Target, a response regulator transcription factor from a Chloroflexota bacterium: MSATKVVIVEDEPLFRQMLRAQLSADPELEVIGEAENGEAAVELARTLKPEVMLMDIELGEGMTGIEAGYAIKAERPATGIVLLSNHKAKQFIVSSGGWSYLIKRNVRDIDTVLRAVKGAAWGLLVIDPTLTDSLRPRQGGALSRLEPGQLKVLELLAQGYSNQAIGRELVMEPTDVQRNLAHVYSKLDIDMRGEVDPRVAAVRTYLEQTSGL

Starting design, a 72-residue minibinder: MSKEKQEEIMDKAYKLVDEFAAEGNFDEATIDRYMAEFKAYLDEQGVDSDTSEFLANGFLAMLRAKQKKAQQ

The predicted pose of the binder on its target:
Amino acid sequence: MSATKVVIVEDEPLFRQMLRAQLSADPELEVIGEAENGEAAVELARTLKPEVMLMDIELGEGMTGIEAGYAIKAERPATGIVLLSNHKAKQFIVSSGGWSYLIKRNVRDIDTVLRAVKGAAWGLLVIDPTLTDSLRPRQGGALSRLEPGQLKVLELLAQGYSNQAIGRELVMEPTDVQRNLAHVYSKLDIDMRGEVDPRVAAVRTYLEQTSGL
Amino acid sequence: MSKEKQEEIMDKAYKLVDEFAAEGNFDEATIDRYMAEFKAYLDEQGVDSDTSEFLANGFLAMLRAKQKKAQQ
Repeated sequence: MSATKVVIVEDEPLFRQMLRAQLSADPELEVIGEAENGEAAVELARTLKPEVMLMDIELGEGMTGIEAGYAIKAERPATGIVLLSNHKAKQFIVSSGGWSYLIKRNVRDIDTVLRAVKGAAWGLLVIDPTLTDSLRPRQGGALSRLEPGQLKVLELLAQGYSNQAIGRELVMEPTDVQRNLAHVYSKLDIDMRGEVDPRVAAVRTYLEQTSGL
Repeated sequence: MSKEKQEEIMDKAYKLVDEFAAEGNFDEATIDRYMAEFKAYLDEQGVDSDTSEFLANGFLAMLRAKQKKAQQ
């Protein structure tokens, strides 16, 4: 079993080094490169072919992390993108094309970063917990059909929690978590056999059907 | 934080990691001592609490990497 190959793109050297140190401590990950700007990030993605790009949106002059992300995806659609932002604005999440989105000051909680990087390698979408704390269901929307417990399960799913982690957080057996997720998918009209992973589709619906920030 | 100050903090972190490796004692008490020294340094530099916590977690990962390498 090989480690997930990650490139870090960050123009602040101290932050970049401390991210590298923390990611390198995880045996499931391998940091294979670093870049300080968007142009270099695109070149490293082309040459090193990482599975995940962990990328600051704001990279000084030149390409933003969002622009670099689009260039990378155009050449290698399978490359996972995790964005770091100084902003808690939902419009940045939307403009990122639905890629995983984390708030930089929250990176001190490395577990969220680890979940997002690992999830992005598998095409999963992870939303920063402080954003989910700030979001509220739209009145009369699809989320109003969920029981309170089902909405809670969906909120944790949006934060990248595994079924086991959701079970630990909510004190539920894994089979009960899976049953709750099946109800969420049904109530949100998500096709479990469609081309889009139902977990990803559910998180997208959560984003579309919430407001706040 | 300026890039110059970031480099100074990075230099300090590397120096402490090198001293930790050279000391040759990789137990938890030694790690705690180096952590306390780095945190005290960050406080002297006026680093705010949230940033200091992030940097300290990164520094701990650097010490753990040396500890792990020594066990191989």

The site on the target centres on a helical stretch from Pro13 to Ala25, which includes the hydrophobic Leu14, Phe15, Met18 and Leu19. It also takes in the acidic loop residues Asp11 and Glu12, along with Arg105, Val107 and Arg108. All structures and outcomes here are computed, with no experimental check. Each design is made from, and compared with, the current lead, initially the starting design.

Problem: Does Q6R compromise predicted recognition of the target?

Solution: Yes, severely. Gln6, in binder helix 1, rests against the target's Pro13 and Leu14 and hydrogen-bonds to the Leu14 backbone. With arginine, no reliable binding arrangement emerges, perhaps because the longer, charged side chain cannot reproduce that fit.

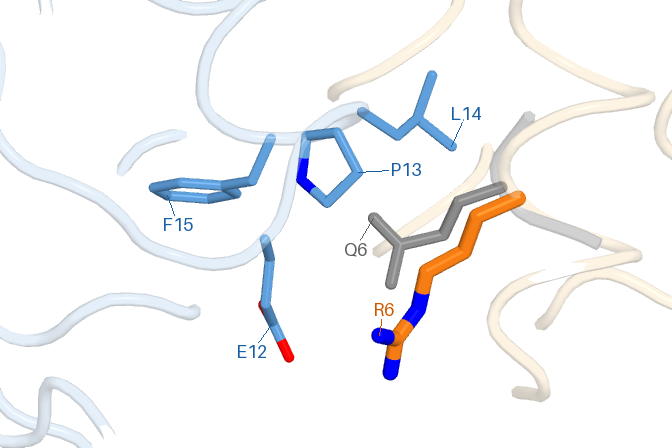
Q6R laid onto the lead's pose, with the old side chain gray, the new one orange, and target residues Glu12 to Phe15 blue. Only one of the repeated predictions is pictured each time, with dashes for its possible hydrogen bonds; the discussion ignores those that don't recur across predictions.

Problem: True or false: compared with the current lead, I9F changes predicted binding very little.

Solution: False; predicted binding deteriorates. Both side chains reach from helix 1 to the target's Leu14. Binder Gln6 gains contact with target Glu12, while binder Phe54 loses target Arg108. The bulkier ring may nudge the binder, but these contacts give no clear explanation.

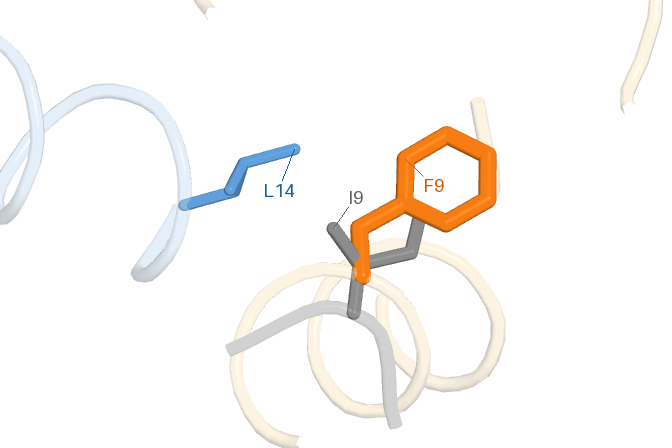
I9F beside the target's Leu14.

Problem: If Q6K/F54V/L55Y went into the binder, would the modelled complex be more or less stable?

Solution: Far less stable, with no trustworthy placement of the binder. In the lead's helix 3, Phe54 lies against target Phe15, Met18, Leu19, Val107 and Arg108, and Leu55 meets target Leu14. Valine probably underfills the ring's space, but the Gln6 amide also disappears, so no single edit can be blamed.

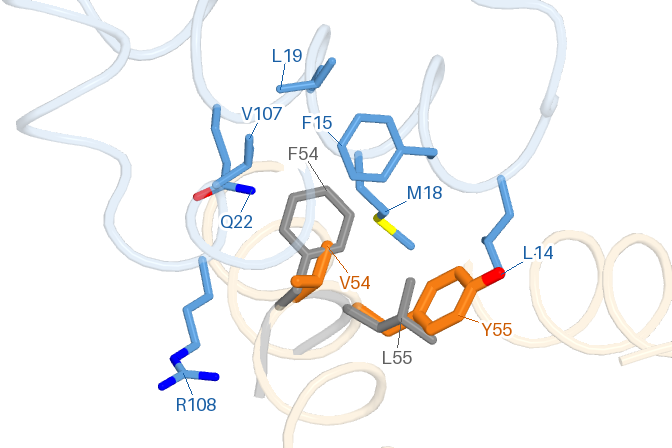
F54V/L55Y laid onto the lead's pose, near target Leu14, Phe15, Met18 and Leu19.

Problem: Is N57E expected to compromise recognition of the target?

Solution: Yes, predicted recognition suffers. Asn57, in binder helix 3, only grazes the target's Gln22 and Arg108; glutamate grazes Gln22 alone and forms no salt bridge with the arginine. Such faint contacts leave the loss unexplained.

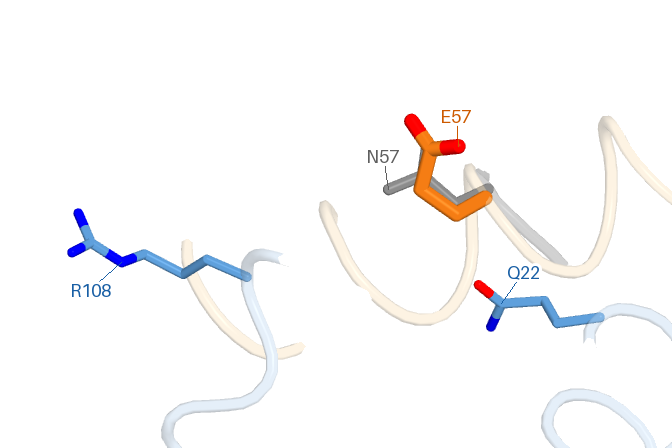
N57E with target Gln22 and Arg108.

Problem: True or false: Q6M/E53I/L55M makes little difference to computed binding.

Solution: False; computed binding deteriorates sharply, and the binder's position becomes uncertain. Methionine cannot replace the hydrogen bond from Gln6, and isoleucine cannot keep the salt bridge between binder Glu53 and target Arg108. Either loss might matter, as might replacing binder Leu55 beside target Leu14.

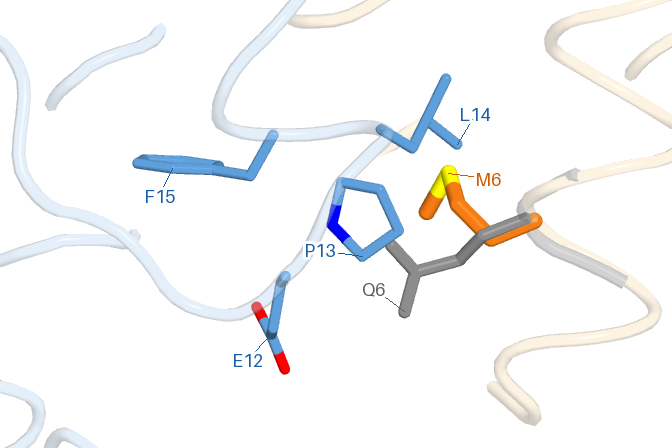
Q6M laid onto the lead's pose, beside target residues Glu12 to Phe15.

Problem: With D50Y in the binder, would the predicted complex be more or less stable?

Solution: More stable, and this design becomes the current lead. Asp50, in helix 3, forms a salt bridge with target Arg108, whereas tyrosine merely brushes Arg105 and Arg108. The benefit may be indirect: binder Gln6 gains packing and a hydrogen bond with target Glu12, and binder Thr51 now meets target Phe15.

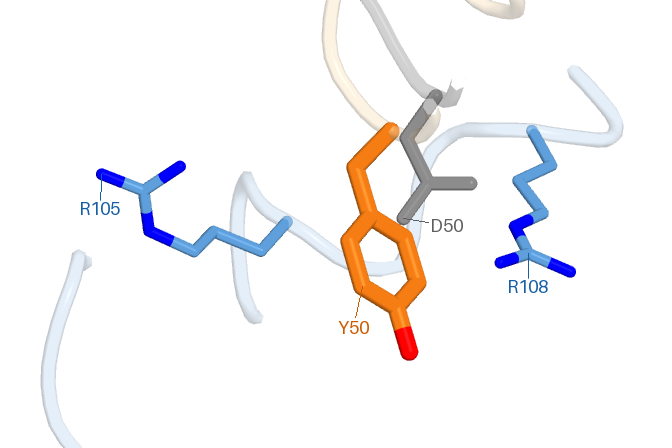
D50Y with target Arg105 and Arg108.

Problem: Does G58T compromise modelled recognition?

Solution: Yes, greatly. Gly58, in binder helix 3, lies just within reach of the target's Met18, Ala21 and Gln22. Threonine yields no dependable complex, suggesting that the helices approach too closely here to admit a branched side chain.

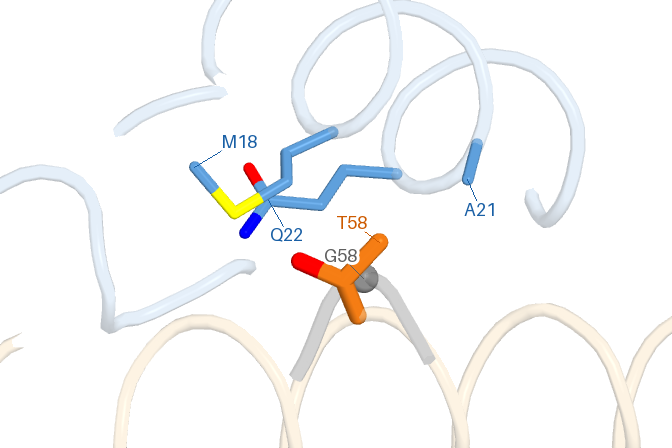
G58T with target Met18, Ala21 and Gln22.

Problem: True or false: E53Y leaves predicted binding close to that of the current lead.

Solution: False; predicted binding falls steeply. Tyrosine sits against target Arg108 as the helix 3 glutamate does, but binder Gln6 loses its hydrogen bond to target Glu12. That loss may contribute, along with removing a negative charge beside the arginine.

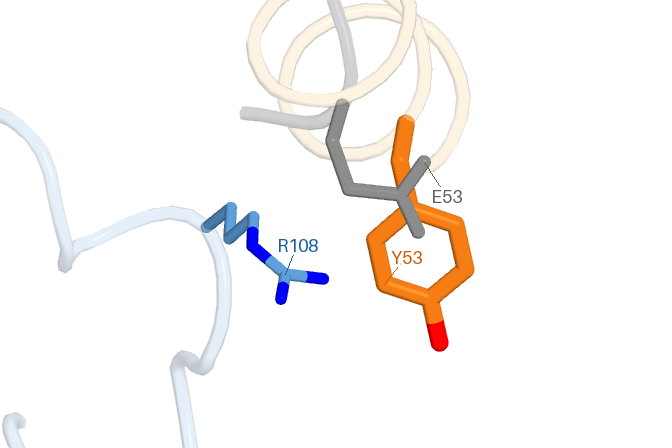
E53Y beside the target's Arg108.

Problem: If L55V went into the binder, would the computed complex be more or less stable?

Solution: More stable, so L55V joins D50Y in the current lead. Leucine contacts the target's Leu14, Phe15 and Met18; valine keeps Leu14 and Met18. A shorter hydrophobic side chain may let helix 3 settle more comfortably, even while touching less of the target.

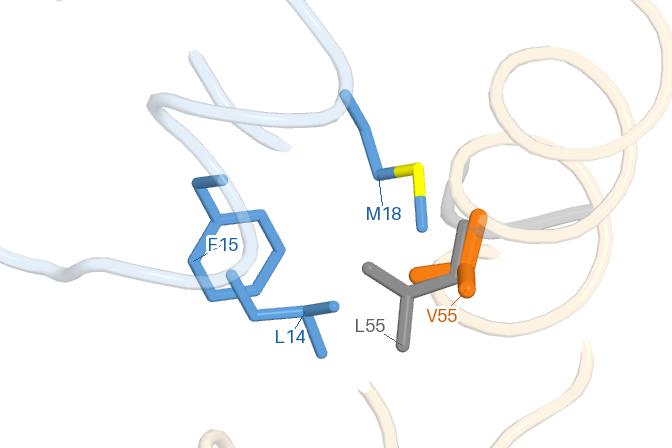
L55V with target Leu14, Phe15 and Met18.

Problem: Is K3I/F54V/V55Y predicted to compromise recognition?

Solution: Yes, badly enough that no credible pose remains. In the lead, Lys3 of helix 1 touches target Pro13, while binder Phe54 and Val55 cover the hydrophobic patch around target Met18. Valine at 54 and tyrosine at 55 again accompany a large loss, which casts suspicion on the pair without isolating either.

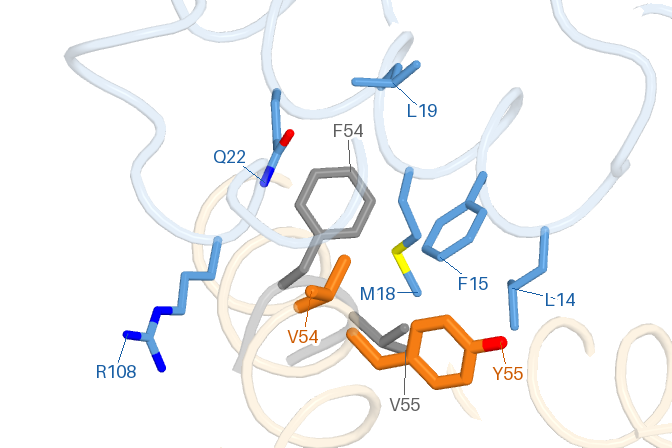
F54V/V55Y with target Leu14, Phe15, Met18 and Leu19.

Problem: True or false: F54E changes modelled binding very little.

Solution: False; modelled binding is far weaker. Phenylalanine nestles against the target's Phe15, Met18 and Leu19. Glutamate keeps Phe15 and forms a salt bridge with target Lys104, but lies near the target's acidic Glu10, Glu12 and Asp56. The binder shifts, and its Gln6 loses the hydrogen bonds to target Glu12 and Leu14. Charge repulsion and lost hydrophobic packing probably outweigh the new bridge.

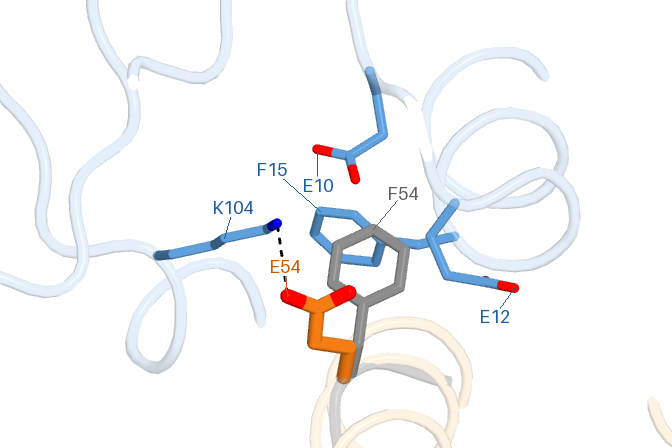
F54E, with the old binder laid onto the new pose, near target Glu10, Glu12, Phe15 and Lys104.

Problem: Would M10L/E53Q/V55I make the predicted complex more or less stable?

Solution: About equally stable, and the lead stays. Leu10, in helix 1, matches methionine's contacts with target Pro13, Leu14 and Gln17, and Ile55 matches valine's. Gln53 reaches target Arg108, which Glu53 does not steadily touch in this lead, and binder Glu7 gains packing against target Pro13. These conservative edits seem to preserve the fit.

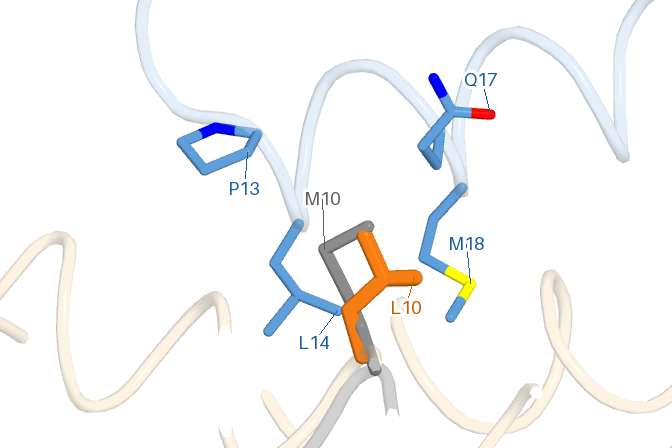
M10L with target Pro13, Leu14, Gln17 and Met18.

Problem: Does A36K compromise computed recognition?

Solution: No, predicted recognition is essentially unaffected, and the edit is not carried forward. Position 36, in binder helix 2, makes no lasting target contact as alanine or lysine, which probably explains the tolerance.

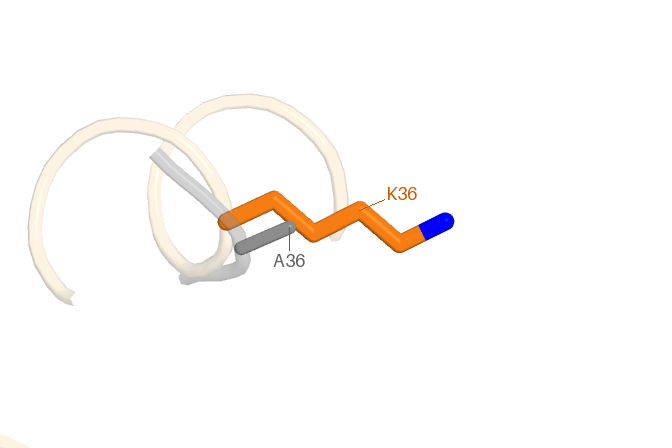
A36K, with no target residue close enough to draw.

Problem: True or false: Y14R/Y50F/M62F has little effect on predicted binding.

Solution: False; predicted binding worsens greatly, leaving no reliable docking. In the lead, Tyr14 of helix 1 hydrogen-bonds to target Gln17, Tyr50 skims target Arg105 and Val107, and Met62 of helix 3 leans on target Met18. A disrupted hydrogen bond or crowding by Phe62 is plausible, but the effects cannot be separated.

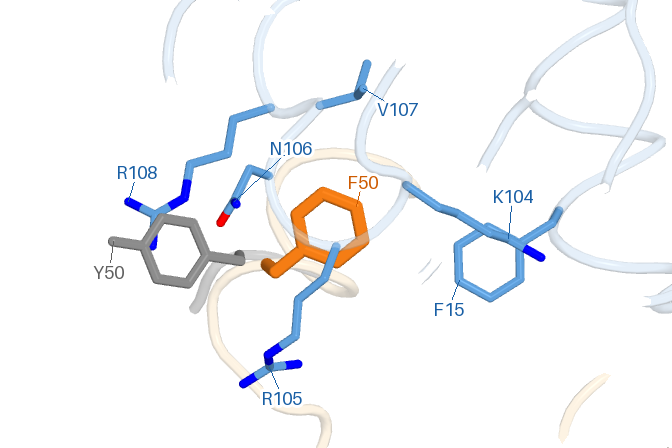
Y50F with target Phe15, Arg105, Val107 and Arg108.

Problem: If E7Y/M10L/Y50I went into the binder, would the modelled complex be more or less stable?

Solution: More stable, and all three edits enter the lead. Tyr7, in helix 1, packs against target Pro13, which glutamate only grazes; aromatic rings often suit proline. Ile50 meets target Arg108, replacing tyrosine's glancing contacts, and Leu10 retains methionine's partners. Binder Met1 gains target Leu14 and binder Met62 gains target Ala21, while binder Tyr14 loses its packing against target Gln17. Added nonpolar contact may explain the gain, which belongs to the edits together.

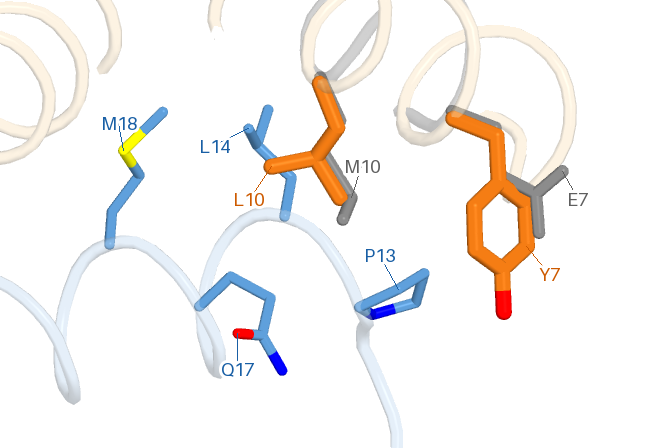
E7Y/M10L with target Pro13, Leu14, Gln17 and Met18.

The best design overall differs from the start by E7Y/M10L/D50I/L55V and is predicted to bind far better, through a confidently modelled interface: MSKEKQYEILDKAYKLVDEFAAEGNFDEATIDRYMAEFKAYLDEQGVDSITSEFVANGFLAMLRAKQKKAQQ

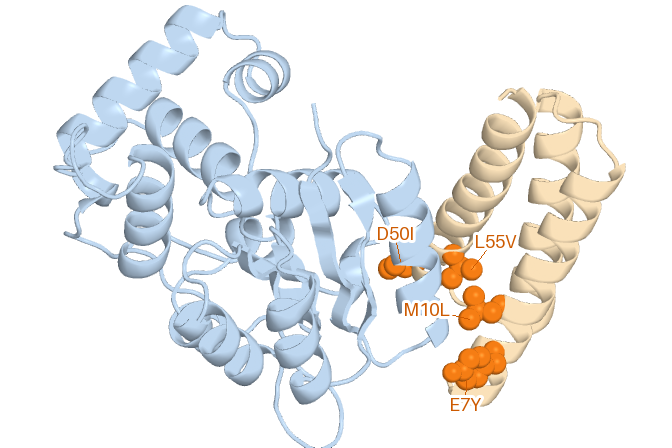
The final complex, with the target pale blue, the binder pale orange, and side chains that differ from the start as orange spheres.

The predictions favor a binder that covers the target's hydrophobic helix using helices 1 and 3. On helix 1, they favor glutamine at 6, hydrogen-bonding to target Glu12 and the Leu14 backbone, with Tyr7, Ile9 and Leu10 packed around target Pro13 and Leu14. On helix 3, they favor phenylalanine at 54 against target Phe15, Met18 and Leu19, a compact hydrophobic residue at 55, and glycine at 58. Binder Ile50 and the acidic Glu53 meet target Arg108, while Ala61 and Met62 cover the area around target Ala21.

The predictions argue against arginine at binder position 6, phenylalanine at 9, tyrosine at 53, glutamate at 54 or 57, and threonine at 58. They also caution against choosing a side chain for a salt bridge alone, since the fit of the whole interface appears to matter more.